Designing an antibody Fv against a PB1 domain-containing protein from Opisthorchiidae

The chemical problem at this site is mixed charge. The target, a PB1 domain-containing protein from Opisthorchiidae, presents a helix with acidic and basic side chains close together, next to an acidic loop and a proline-containing loop. A binder has to satisfy the polar groups it covers while finding nonpolar surface to rest on.

Target sequence: MPVVKIHLKLPEPKKPEVCRWTPNKPLNDLTIKDIHNRCEKMDDGTYDNYSIRWNDGTDMCLITNNDQLREAIRLQRAKIKDTEEEFSFYVEAHPPVKSAGGRPAARPR

Starting Fv: VH: QVQLQQSDAELVKPGASVKISCKASGYTFTRSVMHWVKQKPEQGLEWIGYIYPGNGATKYNEKFKGKATLTADKSSSTAYMQLNSLTSEDSAVYFCKMGGKHYWGQGTTLTVSS VL: DIVMTQSQKFMSTSLGNRVSVTCKASQNDDIVVAWFQQKPGQSPKTLIYSDNNRASGVPDRFTGSGSGTDFTLTINNVQSEDLAEYFCQQRSGGKLTFGGGTKLEIK

In silico complex, binder last:
């Protein structure tokens, strides 16, 4: 199982943290929830709101759903092949967000 | 140094409402979530929800939506849980619990009796 | 929601023994696990947080281990003051779920 490096930026005054993690599932099965839960271990459950990015060599690309995560893994795998580089994600922790007021709308799908 | 001091035990009638308080000290109240947990006699622990006092954000266990309302007063460093439409099923010990480092209040016993 | 199951509700042991309290998650979601001790008439006390980190003031004879769906609290060299109920807790997306508890009796 490949090692994943998580670069976690915490709200001030906490310093950024980095950890190396070997997931207990294949990377193609990895979800945003898995990354969020790993970050919750790093911040002792203080935050549950994270934004995830990866560096494609030029830009810090946002990951907001599992399809984007899978694409990021696919592209990183090709980029780091035959190198000593590891899979990396850059995560920023945020304070919890207020829920929108009112009732949930009916879901059409 | 973290202390979570909860309000005294309550004896109430079915149909009433109650508001339980949790006064925090020894940490920055506005920068940590405050959880609420239910424990019935001889039973396990059940998560109700949390509030983040810094901005009032809440998250609830679906089972407790409509039953529990979580609020916080930043000026007094006090979190509150209101329970509505009380029934005998609401009789329990209720704990506040700090998110980071997992400190617990002493518990507040609620007895709902006719 | 993830269900946490502690299949043994009661355990009995002798002083000095090693015991293992187990907890099983219903899904493999890389959850965050904590362990609590609760003595009669008291609030829970945190023993282990974030899977294997001991809380301040907790003796090193308490250890947390496991991954995936299977988690264990190990108590080495059991002492008389360890008479208590032990709960696992998971955290995922800020939500908490607790195991049903394991009561440890010491002969």
């Amino acid at each position: 199982m490949p090692v994943v490096k998580i670069h976690l930026k915490l709200p001030e005054p906490k310093k950024p943290e980095v950890c190396r993690w070997t997931p207990n599932k294949p990377l193609n099965d990895l979800t945003i929830k898995d990354i969020h839960n790993r970050c919750e271990k790093m911040d002792d459950g203080t935050y549950d709101n994270y934004s995830i990015r990866w560096n494609d060599g030029t830009d810090m690309c946002l990951i907001t759903n599992n399809d984007q995560l899978r694409e990021a893994i696919r592209l990183q795998r090709a980029k780091i092949k035959d190198t000593e580089e590891e899979f990396s994600f850059y995560v920023e922790a945020h304070p919890p967000v207020k829920s929108a007021g009112g009732r949930p709308a009916a879901r059409p799908r | 140094q973290v202390q979570l001091q909860q309000s005294d035990a309550e004896l109430v009638k079915p149909g009433a409402s109650v508001k339980i308080s949790c006064k925090a000290s020894g940490y920055t109240f506005t920068r940590s979530v405050m959880h609420w947990v239910k424990q019935k006699p001889e039973q396990g622990l059940e998560w109700i929800g949390y509030i983040y006092p810094g901005n009032g954000a809440t998250k609830y266990n679906e089972k407790f939506k409509g039953k529990a309302t979580l609020t916080a007063d930043k000026s007094s460093s006090t979190a509150y849980m209101q329970l509505n439409s009380l029934t005998s099923e609401d009789s329990a010990v209720y704990f506040c619990k700090m998110g980071g480092k997992h400190y617990w209040g002493q518990g507040t016993t609620l007895t709902v009796s006719s | 929601d993830i269900v946490m199951t502690q299949s043994q509700k009661f355990m009995s042991t002798s002083l000095g023994n090693r015991v293992s309290v187990t907890c099983k998650a219903s899904q493999n979601d890389d959850i965050v696990v904590a362990w609590f001790q609760q003595k009669p008439g008291q609030s829970p006390k945190t023993l282990i947080y974030s899977d294997n980190n001991r809380a301040s003031g907790v003796p090193d004879r308490f250890t947390g281990s496991g991954s995936g769906t299977d988690f264990t609290l190990t108590i080495n060299n059991v002492q008389s003051e360890d008479l208590a109920e032990y709960f696992c807790q998971q955290r995922s997306g800020g939500k908490l779920t607790f195991g049903g508890g394991t009561k440890l009796e010491i002969k």

All structures and binding outcomes here are computed predictions, not measurements. Binder residues carry H: or L: for the heavy or light chain, and target residues have no prefix. Numbering runs sequentially along each chain, without an antibody scheme. Each trial is compared with the template, meaning the best design so far.

1. Predicted affinity with L:R91K is compromised. The arginine in CDR-L3 forms a salt bridge with E40, hydrogen-bonds to its backbone and rests on G45. Lysine gives these up and lies against D48, while the pose shifts and H:Y50 loses its hold on D48. Positive charge alone apparently cannot replace arginine's hydrogen-bonding geometry.

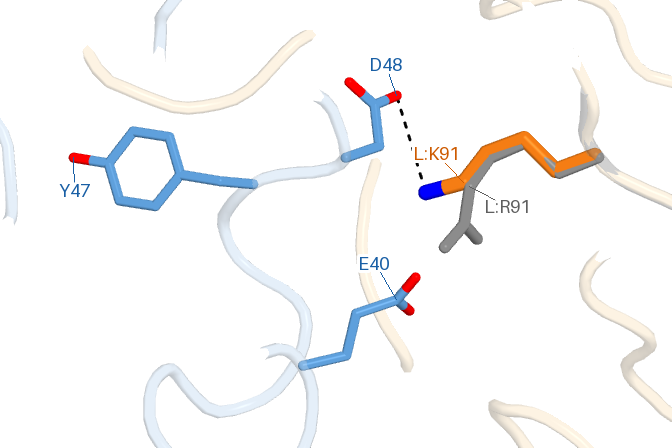
L:R91K near E40, Y47 and D48, with the old binder laid onto the new pose, the old side chain gray, the new one orange and target residues blue. Throughout, dashed lines are the polar contacts of just the one model drawn; the text counts only contacts that most of the models share.

2. Binding after L:R91Q is predicted to be stronger, and this design becomes the template. Glutamine trades the E40 salt bridge for a hydrogen bond, stays against G45 and adds a hydrogen bond to the G45 backbone. A neutral amide linking the helix to the adjoining loop seems to fit better than either cation.

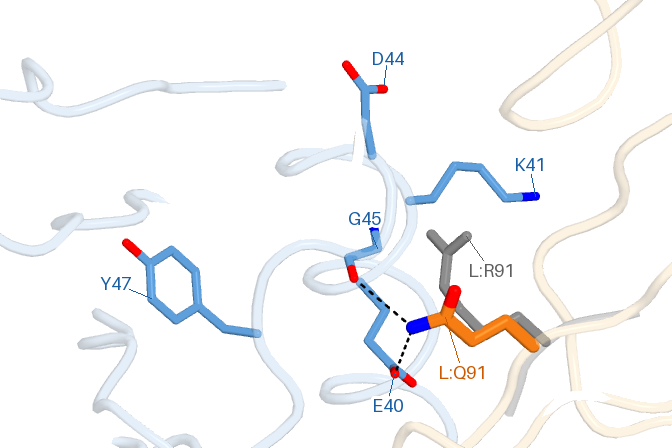
L:R91Q with target residues E40, K41, D44, G45 and Y47.

3. Against the target, the L:S92L form is modelled to perform far worse than the template. Serine hydrogen-bonds to N37, whereas leucine can only lean on it, and packing is also lost at D48 and E40. The likely cost is covering a polar amide without offering it a partner.

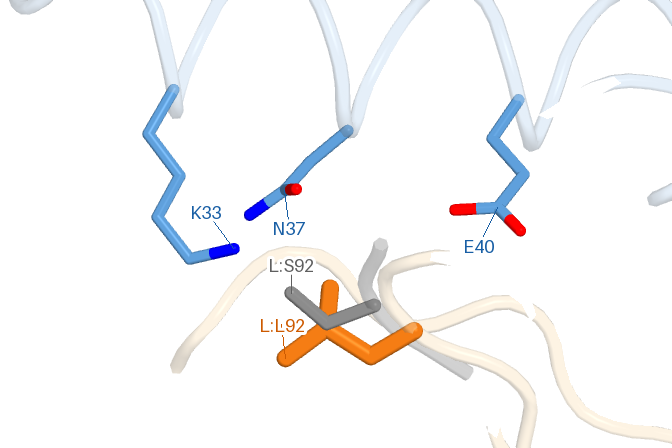
L:S92L beside K33, N37 and E40.

4. Computed binding strength for the H:A57W variant seems far lower than for the template. The small CDR-H2 alanine sits against P96, V97 and K98. Tryptophan may be too bulky there, but the variant yields no reliable pose, so its contacts cannot confirm that.

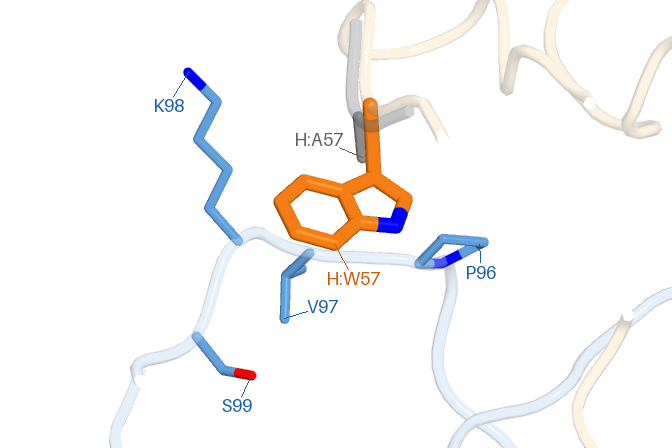
H:A57W beside P96, V97, K98 and S99.

5. The L:D51T variant is a weaker predicted binder than the template. The CDR-L2 aspartate forms a salt bridge with K41, while threonine makes no lasting target contact. The backbone hydrogen bond from L:I31 to K41 also goes. New hydrogen bonds elsewhere, to D44 and K41, apparently do not repay the lost charge pair.

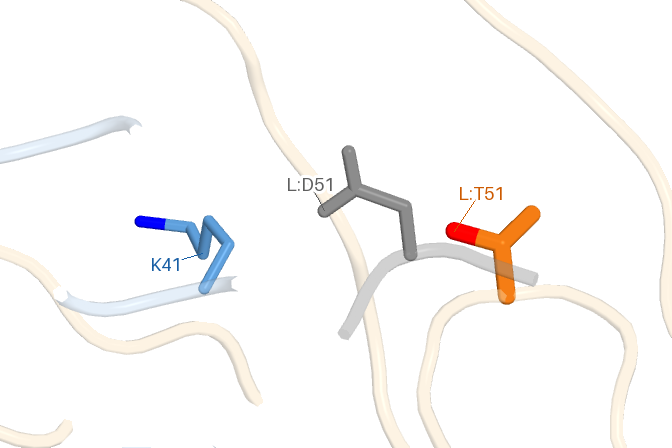
L:D51T next to K41.

6. With H:Y50F and L:G93Q together, predicted affinity is badly compromised. Phenylalanine keeps the packing on D48 and P96 but lacks the hydroxyl that bonds to D48. Glutamine adds contact with K33, while nearby L:Q91 loses its hydrogen bond to E40. The missing polar contacts are plausible causes, though neither swap can be blamed alone.

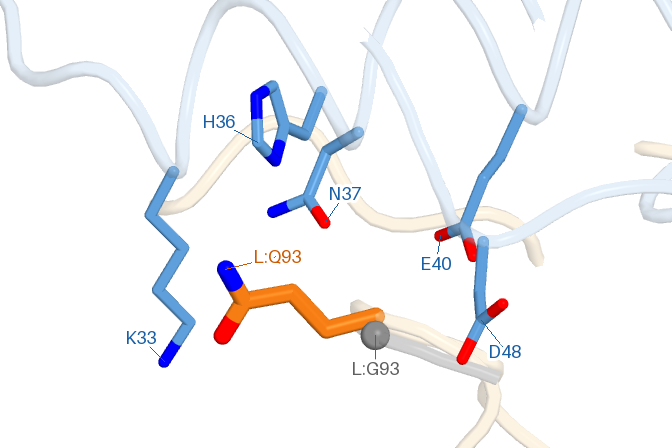
L:G93Q with K33, H36, N37, E40 and D48.

7. Binding after H:Y50K is expected to be weaker. Lysine makes a salt bridge with D48, replacing tyrosine's hydrogen bond and its packing on D48 and P96. This suggests that a ring spanning both target loops is worth more here than a complementary charge.

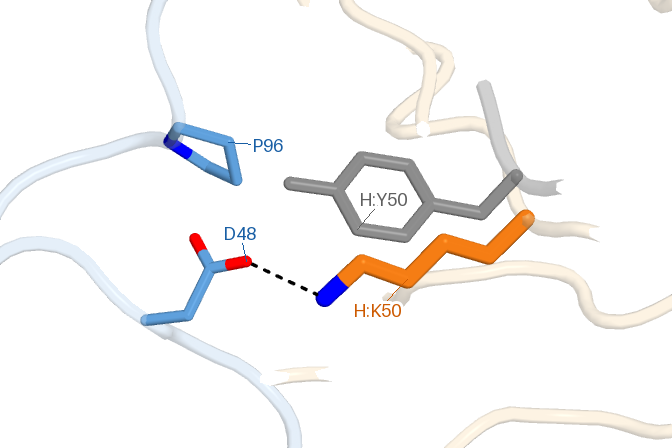
H:Y50K near D48 and P96.

8. The L:G93Y form is predicted to perform better than the template and replaces it. The backbone hydrogen bond to E40 survives, and the new ring lies against K33 and H36. L:D29 also settles against K33, although H:R31 loses its bond to the E12 backbone. The gain probably comes from covering helix surface that glycine cannot reach, since lysine's methylenes and histidine's ring both suit an aromatic neighbour.

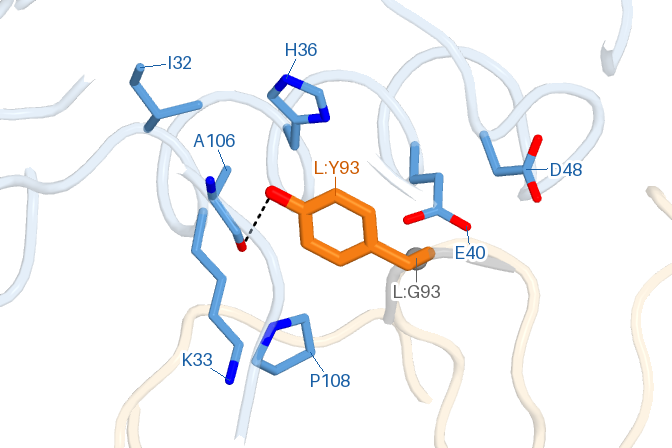
L:G93Y with target residues including I32, K33, H36 and E40.

9. Modelled binding strength for L:Y93N seems much lower than for the template. Asparagine retains the backbone bond to E40 but drops the K33 and H36 packing. CDR-L1 loosens too, at K25 and K33. That supports the idea that the tyrosine side chain supplies the benefit.

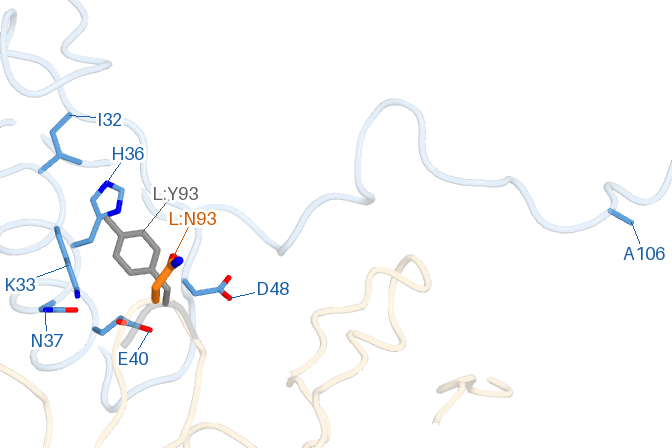
L:Y93N near K33, H36, N37 and E40.

10. The L:G94H variant is computed to be a far weaker binder than the template. Histidine keeps glycine's backbone bond to E40, hydrogen-bonds to the G45 and Y47 backbones and lies along the loop from G45 to D48. H:Y50 loses its packing on D48. The contacts do not readily explain so large a drop; crowding or backbone strain is possible.

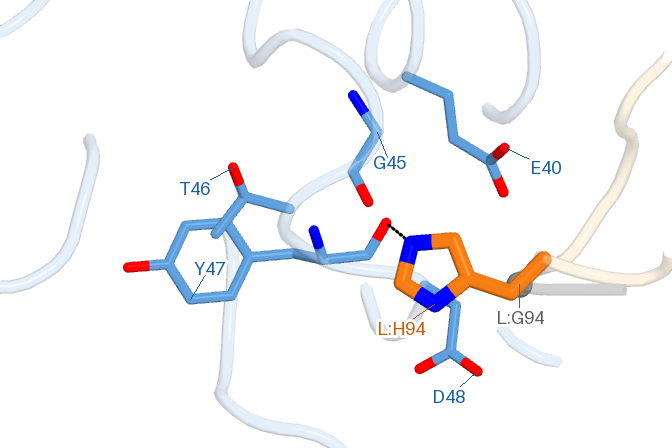
L:G94H with E40, G45, T46, Y47 and D48.

11. For L:D30P plus L:D51L, expected affinity is severely compromised. L:D30 pairs with R38 and K41 and touches W21, and L:D51 also pairs with K41. Proline instead rests on D34, leucine only grazes K41, and CDR-L1 loses backbone hydrogen bonds to K25, N37 and K41. Stripping acids from this basic patch probably hurts, and proline may also distort the loop.

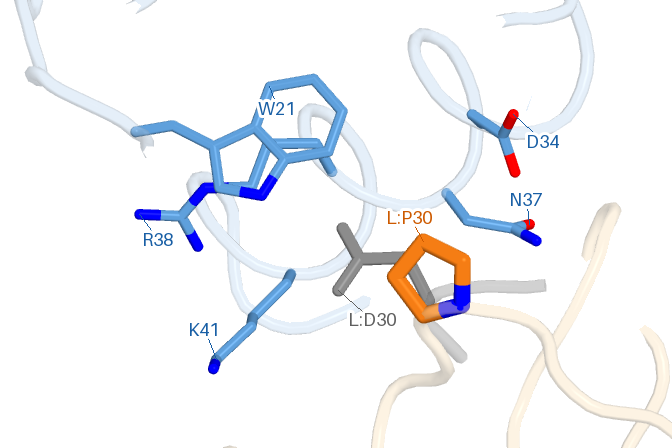
L:D30P among W21, D34, N37, R38 and K41.

12. Binding after L:D29Q with L:Y93H is predicted to be much weaker. Glutamine relieves a close approach of like charges with D34 but sacrifices the salt bridge to K33. Histidine still touches K33 but no longer H36, and L:N28 loses its backbone bond to K25. Either swap could account for the drop.

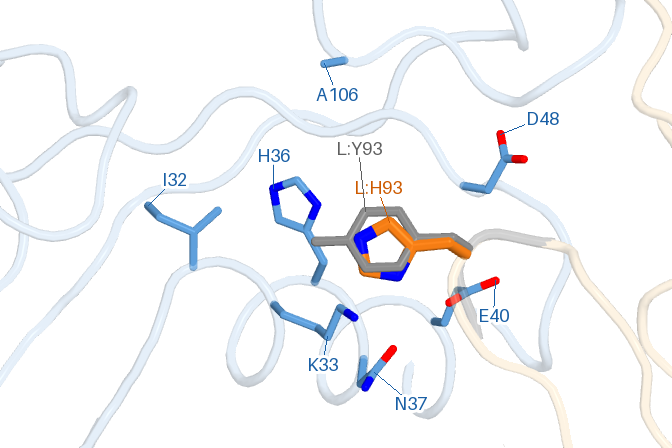
L:Y93H near K33, H36, N37 and E40.

13. The form carrying H:S32Y and L:V32A is modelled to perform better than the template, and both swaps carry forward. In CDR-H1, tyrosine reaches T46, where serine has no stable contact. In CDR-L1, alanine stays against K41 but gives up valine's contact with E40. Added packing, more room beside the helix, or both could be responsible.

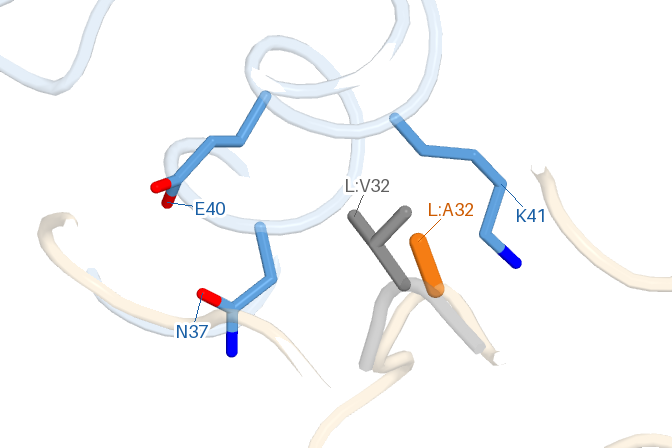
L:V32A beside N37, E40 and K41.

14. Predicted binding strength for H:Y50W with H:Y52S seems far lower than for the template. Both new side chains still meet P96, but tryptophan loses the hydrogen bond and packing with D48, and serine no longer reaches P95. A new backbone bond between H:G100 and D44 apparently cannot offset the combined losses.

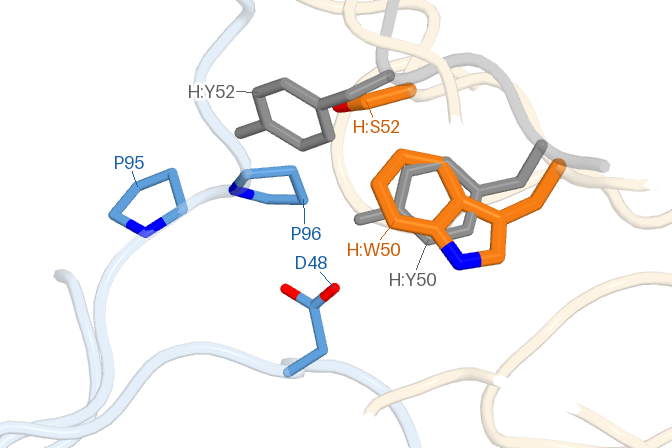
H:Y50W and H:Y52S with D48, P95 and P96.

15. The H:Y52V variant is expected to be a much weaker binder than the template. Tyrosine covers P95 and P96, while valine reaches only P96. H:R31 also comes away from P13, and H:Y32 from T46. Aromatic rings stack well on proline, and this one may also help position CDR-H1.

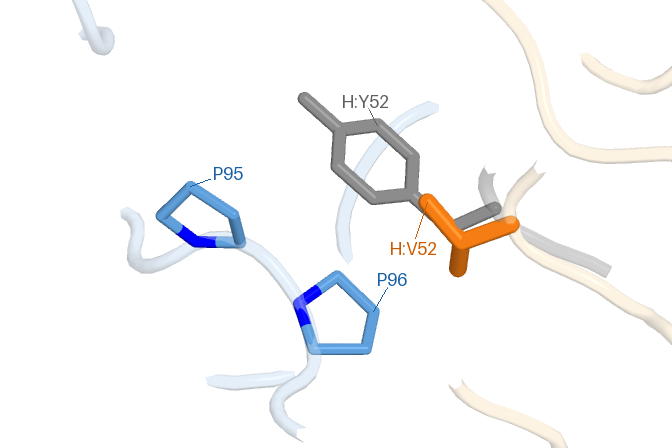
H:Y52V next to P95 and P96.

16. Computed affinity for H:Y32E with L:Y93G is compromised. Glutamate exchanges the T46 packing for a salt bridge with K14, and glycine leaves K33 and H36 without the ring. Trial 8 suggests that the reversion costs something, so the value of the glutamate itself remains open.

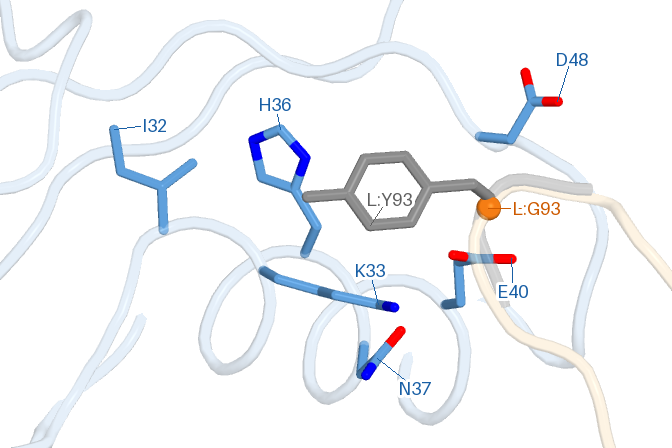
L:Y93G near K33, H36, N37 and E40.

17. Binding after H:A57W and H:G100L is modelled as far weaker. Tryptophan touches the same P96, V97 and K98 as alanine. In CDR-H3, glycine only brushes D44, G45 and T46, whereas leucine presses on D44. A greasy group against a carboxylate may be costly, but trial 4 makes the tryptophan suspect as well.

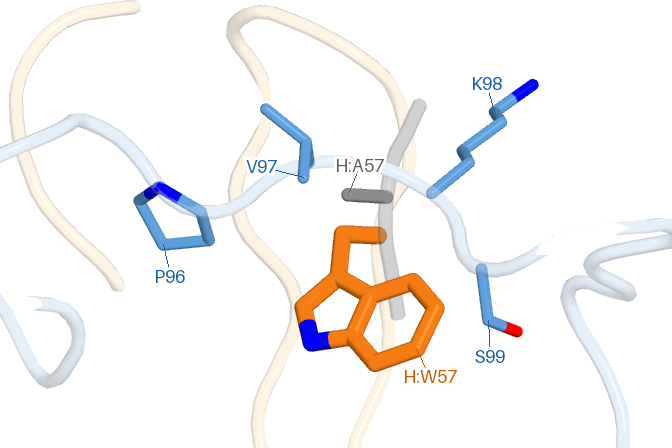
H:A57W alongside P96, V97, K98 and S99.

18. The form with L:A32D and L:Q91Y is predicted to perform far worse than the template. Aspartate sits against K41, as alanine does, without forming a salt bridge. Tyrosine preserves glutamine's packing and its bond to the G45 backbone but loses the hydrogen bond to E40. An unpaired acid and that missing bond are both plausible causes.

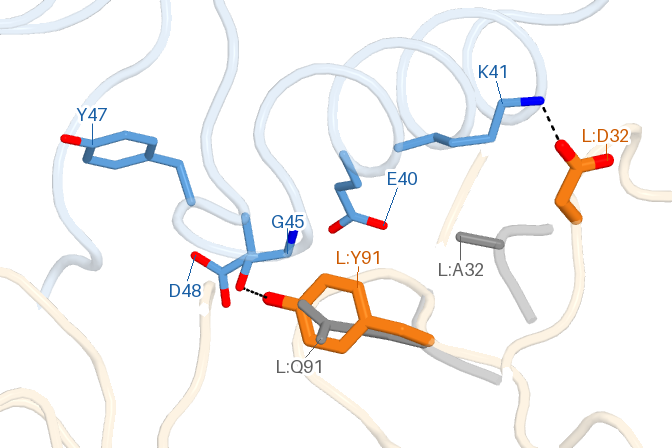
L:Q91Y and L:A32D with E40, K41, G45, Y47 and D48.

The best design overall is the template from trial 13, carrying H:S32Y, L:V32A, L:R91Q and L:G93Y. It is predicted to bind far better than the starting Fv, and its interface is modelled with confidence.

Final Fv: VH: QVQLQQSDAELVKPGASVKISCKASGYTFTRYVMHWVKQKPEQGLEWIGYIYPGNGATKYNEKFKGKATLTADKSSSTAYMQLNSLTSEDSAVYFCKMGGKHYWGQGTTLTVSS VL: DIVMTQSQKFMSTSLGNRVSVTCKASQNDDIAVAWFQQKPGQSPKTLIYSDNNRASGVPDRFTGSGSGTDFTLTINNVQSEDLAEYFCQQQSYGKLTFGGGTKLEIK

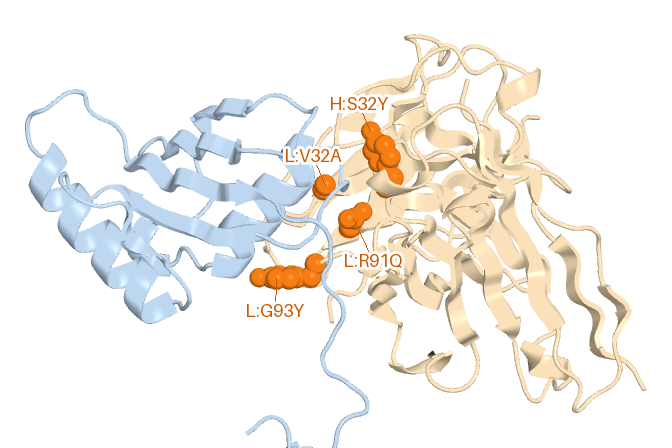
The final complex, with the target pale blue, the binder pale orange and side chains that differ from the start as orange spheres.

Along the target helix, the predictions favor acids facing the basic residues: L:D29 at K33, L:D30 at R38 and K41, and L:D51 at K41. Only L:D51 is tested alone. In CDR-L3 they favor a neutral amide at L:91 linking E40 and G45, a small hydroxyl at L:92 for N37, tyrosine at L:93 over K33 and H36, and glycine at L:94.

On the target loops, they favor tyrosine at H:50 to span D48 and P96, tyrosine at H:52 to cover P95 and P96, and a small side chain at H:57. Tyrosine at H:32 and alanine at L:32 are supported as a pair. H:N55, H:K59 and L:N28 supply further polar contacts but are never varied.

The swaps to avoid, by these predictions, are those that add bulk at H:57 or L:94, replace a hydrogen-bonding group with a hydrophobe, remove a paired acid or shrink a well-seated aromatic ring. A salt bridge is not automatically the best option either: at both L:91 and H:50, the favored residue is a neutral one that hydrogen-bonds to the target's acid and also packs against a nearby loop.